The surface that the binder covers on the C-terminal domain of a pyrimidine nucleoside phosphorylase, from unclassified Ignavibacteria, has two parts. One is a helical face where aromatic and aliphatic side chains lie among acidic ones. The other is an adjoining patch of strands and loops, dotted with aspartates. A 93-residue minibinder meets both with three strands and their neighboring loops. All structures and binding effects described here are computed, and none is measured.

Target sequence: MKRNEYGILVQIKAKFDSTCIETGDAIKKGDPILWAKGTKQLYCMDSKEAQNYFEAKFDEEILSPSQKYY

Starting binder sequence: HGKYYLLYMGKSAKEIFESVKKEFEKRGVTFKAEAFPTSSSTTYFLYIRSKNKAVRFFLSDRPRKKSRLNDVPLSEFKSVKDVVEYAEAKLRQ

Folding the sequences together gives this model.
């Protein structure tokens, strides 16, 4: 579970046209994004926040896959 | 026309992404790779891990989103081979 200053981030498809809080880039309905759950804070996949999110996620998947199945 | 390509080393972001994936598959190192297509562009992320070292690639086909290996812009490399060699050197440090 990944967190930032706004809360827990989840990967979703955008439900509306919107704007990335970090980069200001346009987000179109249907785009893959990160959402700080329970807020209006959205991150496009080009954002530094998205890079940090996927780095941490991939680290977890690579380094501790067997612990997940106990 | 609303479509354009940013090329590094004569290759698109997609071509570089696929070439780097192949090179690291051949080397047997652990990595994860994802492509995130949107309505206007595609972002590619590659994360390579060896022991306690890691290398991350960020690639985009948008001109103003600079593709890079860690913090090094891909424009500083002359070939995909040089990119892979630099990444391997970082993994061995």
């Amino acid at each position: 579970m990944k967190r930032n200053e706004y809360g827990i981030l989840v990967q979703i498809k955008a439900k509306f046209d919107s704007t990335c809080i970090e980069t200001g880039d346009a987000i179109k309905k249907g785009d893959p994004i990160l959402w700080a759950k329970g807020t209006k804070q959205l991150y496009c996949m080009d954002s530094k926040e998205a890079q940090n999110y996927f780095e941490a996620k991939f680290d977890e998947e690579i380094l501790s896959p067997s612990q997940k199945y106990y | 026309h609303g479509k354009y390509y940013l090329l590094y080393m004569g290759k698109s972001a997609k071509e570089i992404f696929e070439s780097v994936k192949k090179e690291f598959e051949k080397r047997g190192v652990t990595f994860k790779a994802e492509a995130f297509p949107t309505s206007s562009s595609t972002t590619y992320f590659l994360y390579i891990r060896s022991k306690n070292k890691a290398v991350r690639f960020f690639l985009s086909d948008r001109p103003r989103k600079k593709s890079r290996l860690n913090d090094v812009p891909l424009s500083e490399f002359k070939s995909v081979k040089d990119v892979v060699e630099y990444a391997e050197a970082k993994l061995r440090q």

At the outset, binder F45 and Y47 lie against the helical face, which includes target F54, E55, F58, D59 and I62. Binder F36, T38, S39 and T43 meet the patch around target D31, P32, M45 and D46. Each candidate makes one or more changes to the reference, the best binder so far, and is compared with it. The starting binder is the first reference.

F45N, in the binder's second strand, is predicted to bind more weakly. The phenylalanine rests against target F54, E55 and F58, whereas the asparagine version cannot be placed on the target with confidence. A small polar amide is probably a poor substitute for a ring among aromatic neighbors.

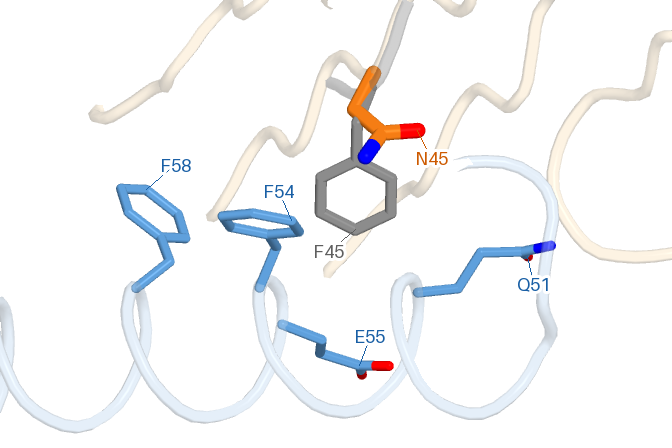
F45N is shown with target Q51, F54, E55 and F58, with the old side chain in gray, the new one in orange and target residues in blue. Here and below, any dashes link polar atoms that lie close in one sampled model; a bond that most other predictions lack is treated as absent in the text.

M9G together with Y47K ranks worse. Binder M9, in a loop, has no consistent contact with the target, but Y47, in the second strand, lies across target E55, F58, D59 and I62 and hydrogen-bonds to D59. The candidate yields no reliable arrangement of the two proteins. Losing the tyrosine is a plausible cause, though the glycine could also loosen its loop.

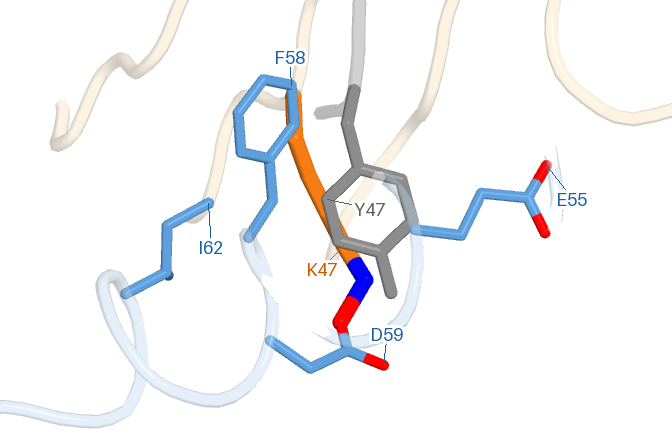
Y47K is shown beside target E55, F58, D59 and I62.

Combining K11L, K32A and Y47K gives a poorer predicted binder. Loop residue K11 makes no lasting target contact, while K32, in the binder's first strand, leans on target F58 and I62 and forms a salt bridge with E61. The binding mode is again uncertain, so the effects of these changes cannot be separated.

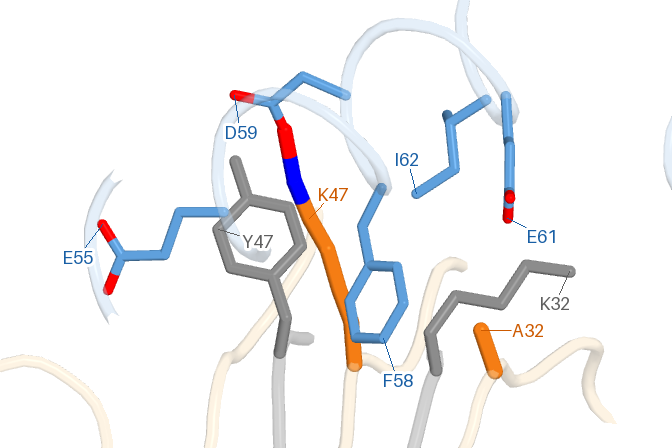
Y47K and K32A appear with target E55, F58, D59, E61 and I62.

With L46I and Y47K, both in the second strand, predicted binding is weaker. Binder position 46 goes from no regular contact to grazing target F58. The lysine forms salt bridges with target E55 and D59 and still touches F58 and I62. Even these matched charges leave the pair behind the reference.

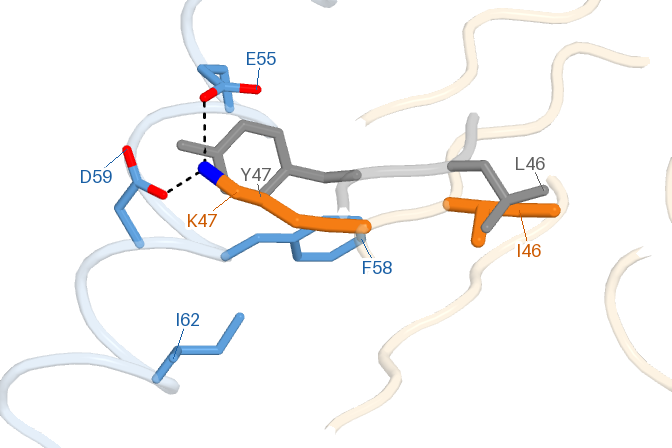
Y47K and L46I are drawn with target E55, F58, D59 and I62.

F36I with K65F ranks worse. In the first strand, isoleucine touches target P32, M45 and F54 just as phenylalanine does. At loop position 65, the new ring keeps the contact with target D46 and adds Q51. Elsewhere, binder E34 gains a salt bridge to target K57 and binder T38 loses target D31. Isoleucine may fill its site less fully, or the new ring may suit its polar surroundings poorly.

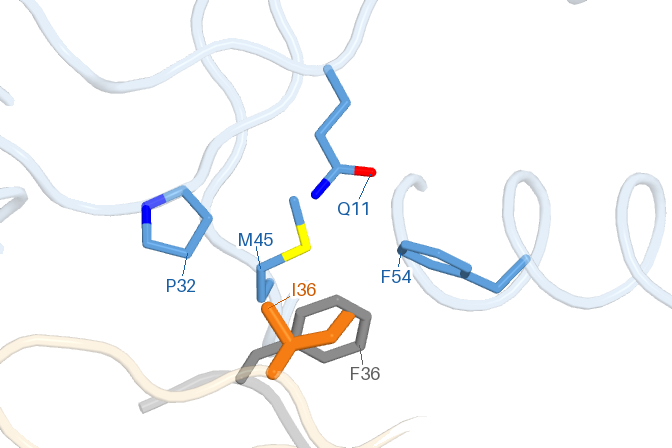
F36I is shown among target Q11, P32, M45 and F54.

K14E with T38S is predicted to bind more tightly and becomes the reference. Position 14, in the binder's first helix, has no stable target contact with either side chain. At loop position 38, serine stays against target D31 but gives up P32, and binder F45 loses touch with target F58. The contacts do not explain the gain, and neither change can be credited separately.

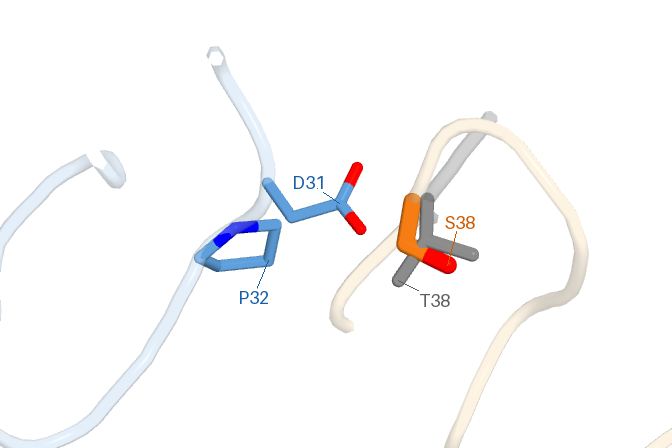
T38S is shown next to target D31 and P32.

Y47K by itself is a poorer predicted binder. Lysine again pairs with target E55 and D59 and reaches F58 and I62, replacing the tyrosine's packing and its hydrogen bond to D59. This time the loss belongs to one substitution. A broad, rigid ring that covers nonpolar surface while offering a hydroxyl appears to be worth more here than salt bridges from a flexible chain.

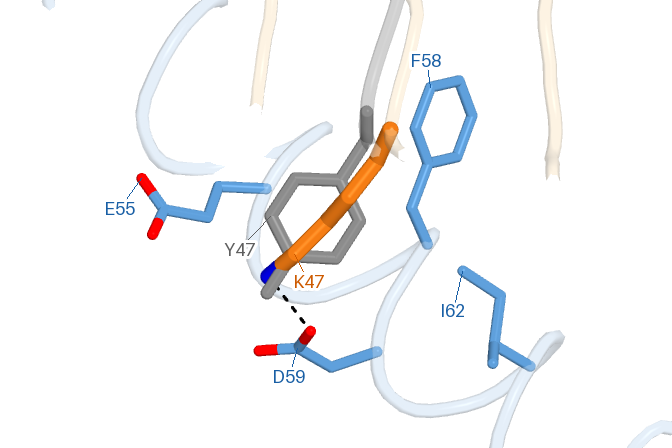
Y47K is drawn against target E55, F58, D59 and I62.

T43S, in the second strand, ranks about the same. Serine keeps the threonine's contact with target M45 and its hydrogen bond to D46, which suggests that the methyl group is dispensable. Binder F36, F45 and S60 pick up contacts with target Q11, M45 and D46, respectively, without a net benefit. The change is not carried forward here.

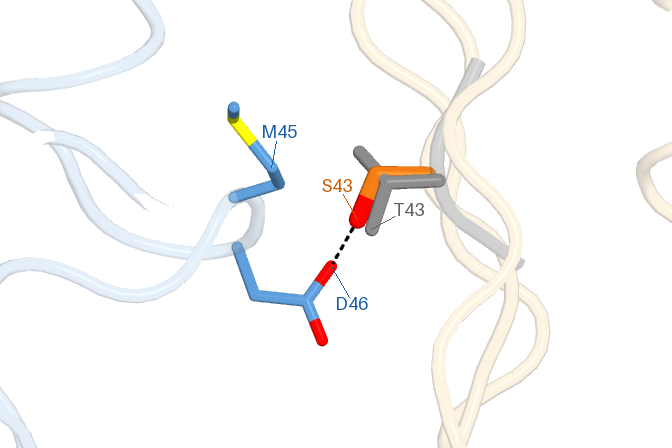
T43S appears beside target M45 and D46.

Predicted binding is stronger with K65A, which joins the reference. In the preceding design this loop lysine forms a salt bridge with target D25 and touches D46; alanine keeps only the D46 contact. Nearby, binder S60 gains a hydrogen bond to target D46, while binder T43 trades its own for simple packing. Binder F45 also regains target F58. A short side chain may let its neighbors settle well enough to outweigh the lost charge pair.

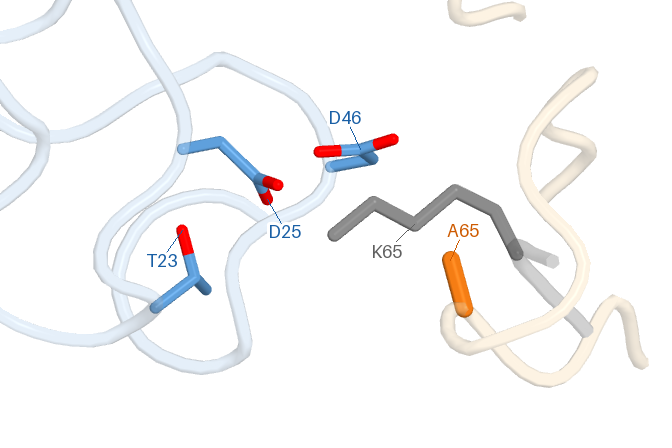
K65A is shown with target T23, D25 and D46.

K32A leaves predicted binding essentially unchanged, and the reference keeps its lysine. Alanine gives up the salt bridge with target E61 but still touches F58, and binder F31 comes against target Y70. The salt bridge seems to contribute little, as is common for charge pairs exposed to water.

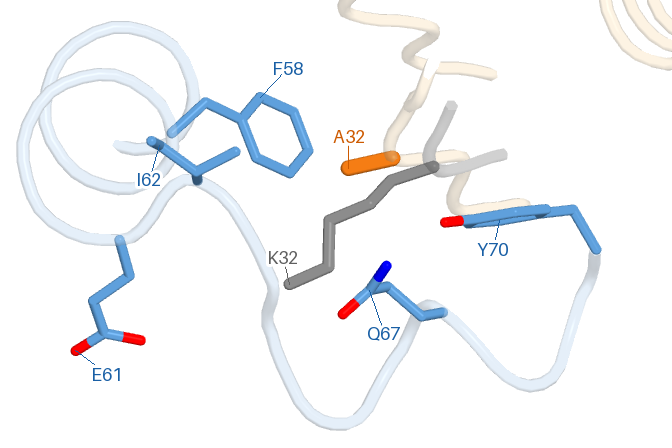
K32A is drawn with target F58, E61, I62, Q67 and Y70.

T43S, R56Q and R64K together rank better, and all enter the reference. Serine at 43 restores the hydrogen bond to target D46. In the third strand, glutamine at 56 replaces a salt bridge to target D59 with a hydrogen bond to the backbone of Q51, while staying against E55. At loop position 64, lysine keeps the arginine's salt bridge with target D25 but loses D46 and T23. Binder F45 shifts from target F58 toward M45 and A50. Neutral hydrogen bonds may suit this region well, but the gain belongs to the combination.

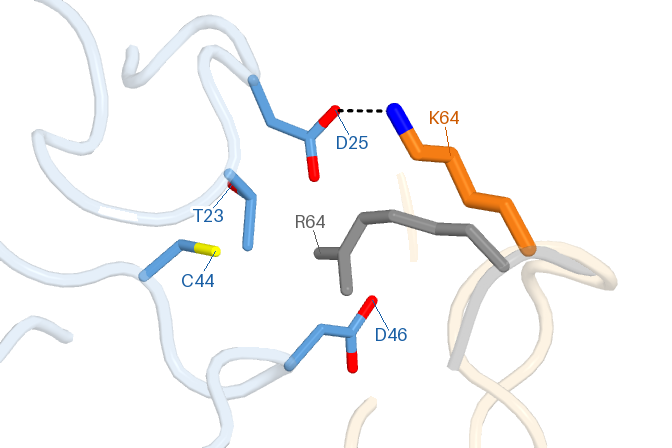
R64K is shown near target T23, D25, C44 and D46.

The combination of F36W, S43F and Q56S is predicted to bind much more weakly. Tryptophan at 36 retains target P32, M45 and F54 but loses Q11. Phenylalanine at 43 lies against target M45 and D46 but cannot supply the serine's hydrogen bond. Serine at 56 hydrogen-bonds to target Q51 and E55, and binder F45 moves off target M45 and A50. Crowding by two enlarged side chains around target M45 is a reasonable, though unisolated, explanation.

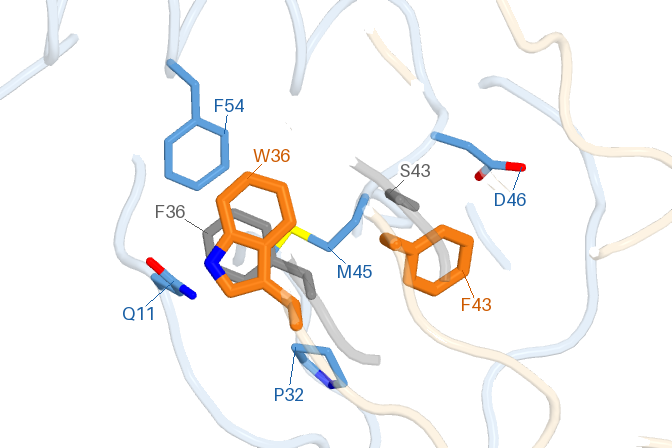
F36W and S43F appear with target Q11, P32, M45, D46 and F54.

Q56R with R68Q ranks level with the reference and is not adopted. Arginine at 56 exchanges the backbone hydrogen bond for a salt bridge with target E55, but sits close to the positive target K48. Glutamine at loop position 68 removes a similar like-charge approach to K48 while preserving a hydrogen bond to target Q51. The two effects may cancel, or both may be small.

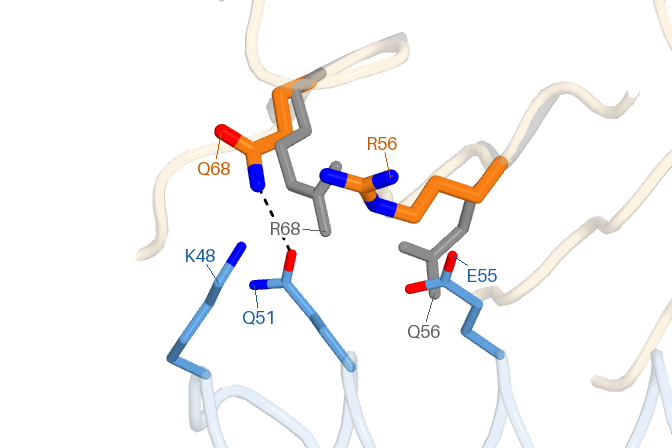
Q56R and R68Q are shown with target K48, Q51 and E55.

A54G makes no appreciable difference to predicted binding and is left out. Neither residue at this third-strand position engages the target consistently, so removing the methyl group takes nothing evident from the interface.

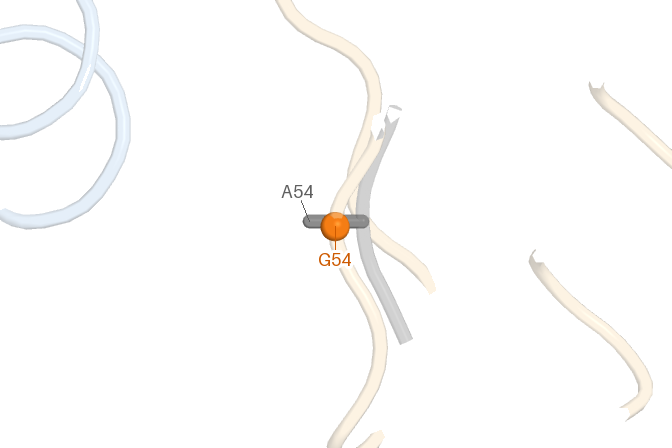
A54G is shown with no target residue close enough to be drawn.

E34N, S39N and S41Q together make a far poorer predicted binder. In the reference, first-strand E34 only brushes target F58. Loop residue S39 touches target K28 and hydrogen-bonds to D31 through both backbone and side chain, while S41 hydrogen-bonds to target D46. The candidate has no dependable bound position. Longer amides may not fit where the serines hold this loop close to the target, although E34N could contribute.

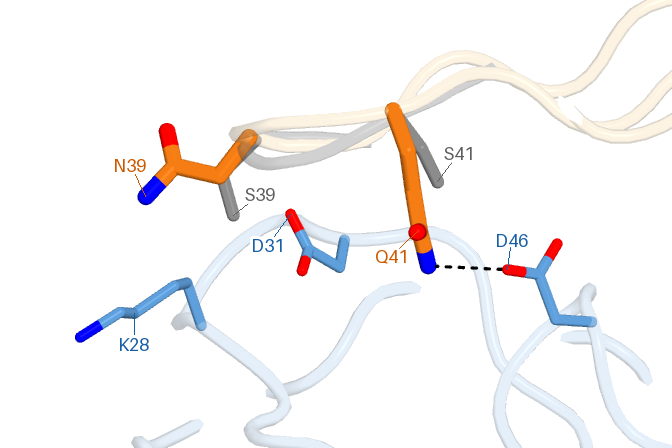
S39N and S41Q are drawn beside target K28, D31 and D46.

Y47E ranks far worse. Of the tyrosine's partners, glutamate retains only target F58, and binder T30 and K32 both lose target I62. The change removes the ring and its hydrogen bond and puts a negative charge near target E55 and D59. Repulsion probably explains why the setback is larger than with lysine.

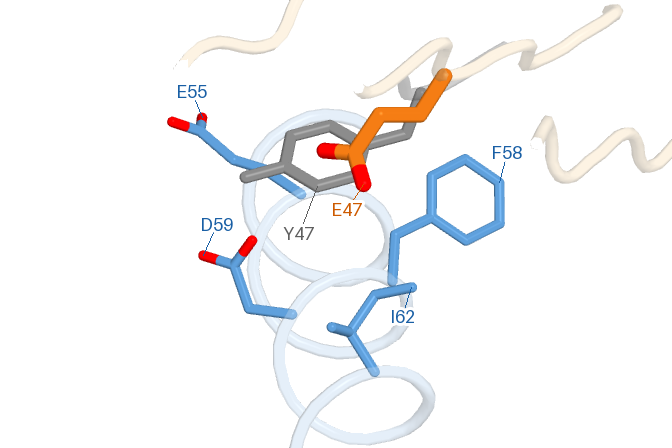
Y47E is shown with target E55, F58, D59 and I62.

With S39G, predicted binding is much weaker. Glycine makes only a glancing contact with target D31, losing the serine's hydrogen bonds and its contact with K28, and binder R62 no longer packs against target D25. Even the backbone hydrogen bond disappears, suggesting that serine both binds the aspartate and keeps the loop in shape.

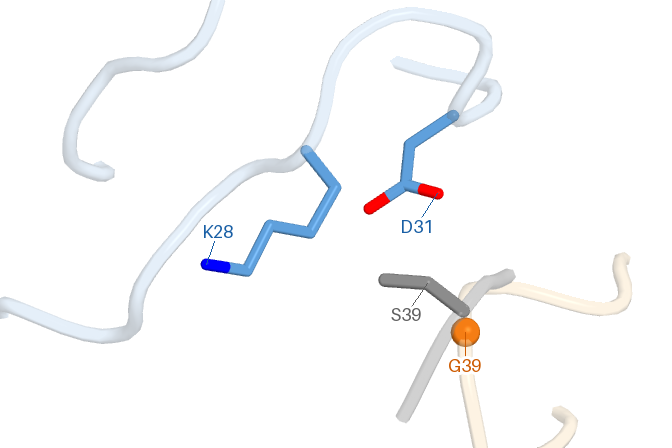
S39G appears next to target K28 and D31.

S60Y with R68N is predicted to bind more weakly. At 60, in the third strand, tyrosine replaces the hydrogen bond to target D46 with bonds to Q51 and the M45 backbone. Asparagine at 68 scarcely reaches target Q51. Binder D71 gains a salt bridge with target K48, but binder S43 loses its hold on target M45 and D46. The bulky ring may displace the small hydroxyls around D46, though the shortened side chain at 68 could also matter.

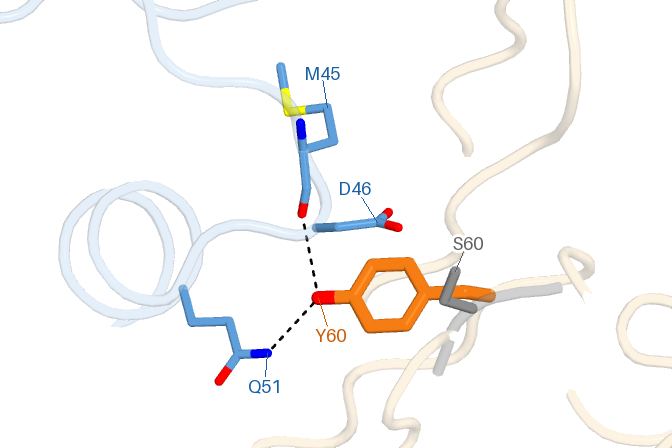
S60Y is drawn with target M45, D46 and Q51.

R49P, in the second strand, ranks about the same and is not kept. Proline still touches target I62 but loses L63 and the arginine's salt bridge with D59, and binder T30 loses target I62. These contacts appear to add little.

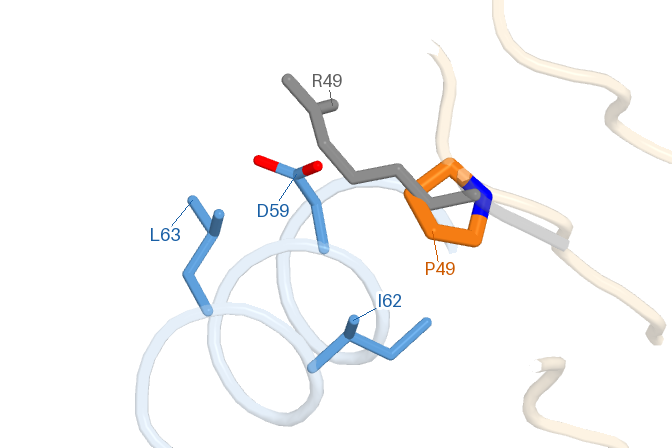
R49P is shown beside target D59, I62 and L63.

The best design overall carries K14E, T38S, T43S, R56Q, R64K and K65A. It ranks far better than the starting binder, and its interface is predicted with confidence.

Final binder sequence: HGKYYLLYMGKSAEEIFESVKKEFEKRGVTFKAEAFPSSSSTSYFLYIRSKNKAVQFFLSDRPKAKSRLNDVPLSEFKSVKDVVEYAEAKLRQ

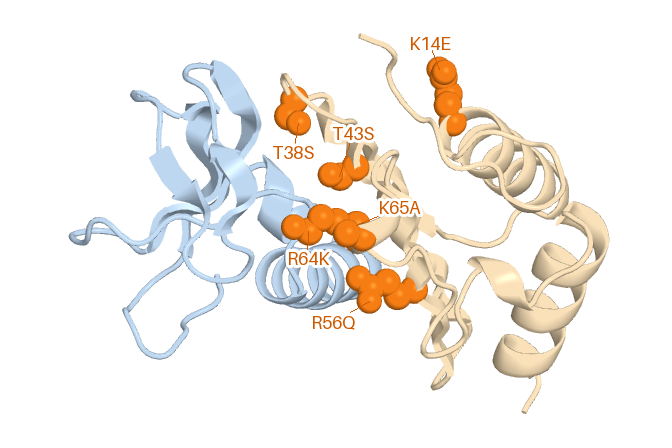
The whole final complex shows the target in pale blue and the binder in pale orange, with side chains that differ from the start as orange spheres.

The predictions favor a binder that brings aromatic rings to the target's helical face and small hydroxyls to its aspartates. The clearest preferences are phenylalanine at binder position 45, against target F54 and its neighbors; tyrosine at 47, covering target F58 and I62 and bonding to D59; and serine at 39, holding target D31. Asparagine at 45, either charge at 47 and glycine at 39 are all disfavored.

Around target M45 and D46, the predictions favor compact side chains: serine or threonine at binder 43, alanine at 65 and, on evidence from combined changes only, serines at 41 and 60. Phenylalanine at 36 and glutamine at 56 likewise have support only from combinations. Every candidate that adds a large ring near this patch ranks worse, so extra bulk there is best avoided. Binder positions 32, 49 and 54 tolerate the substitutions tried. Although the surface is rich in acidic residues, salt bridges are a poor guide to predicted binding here, and close packing with well-placed hydrogen bonds appears to matter more.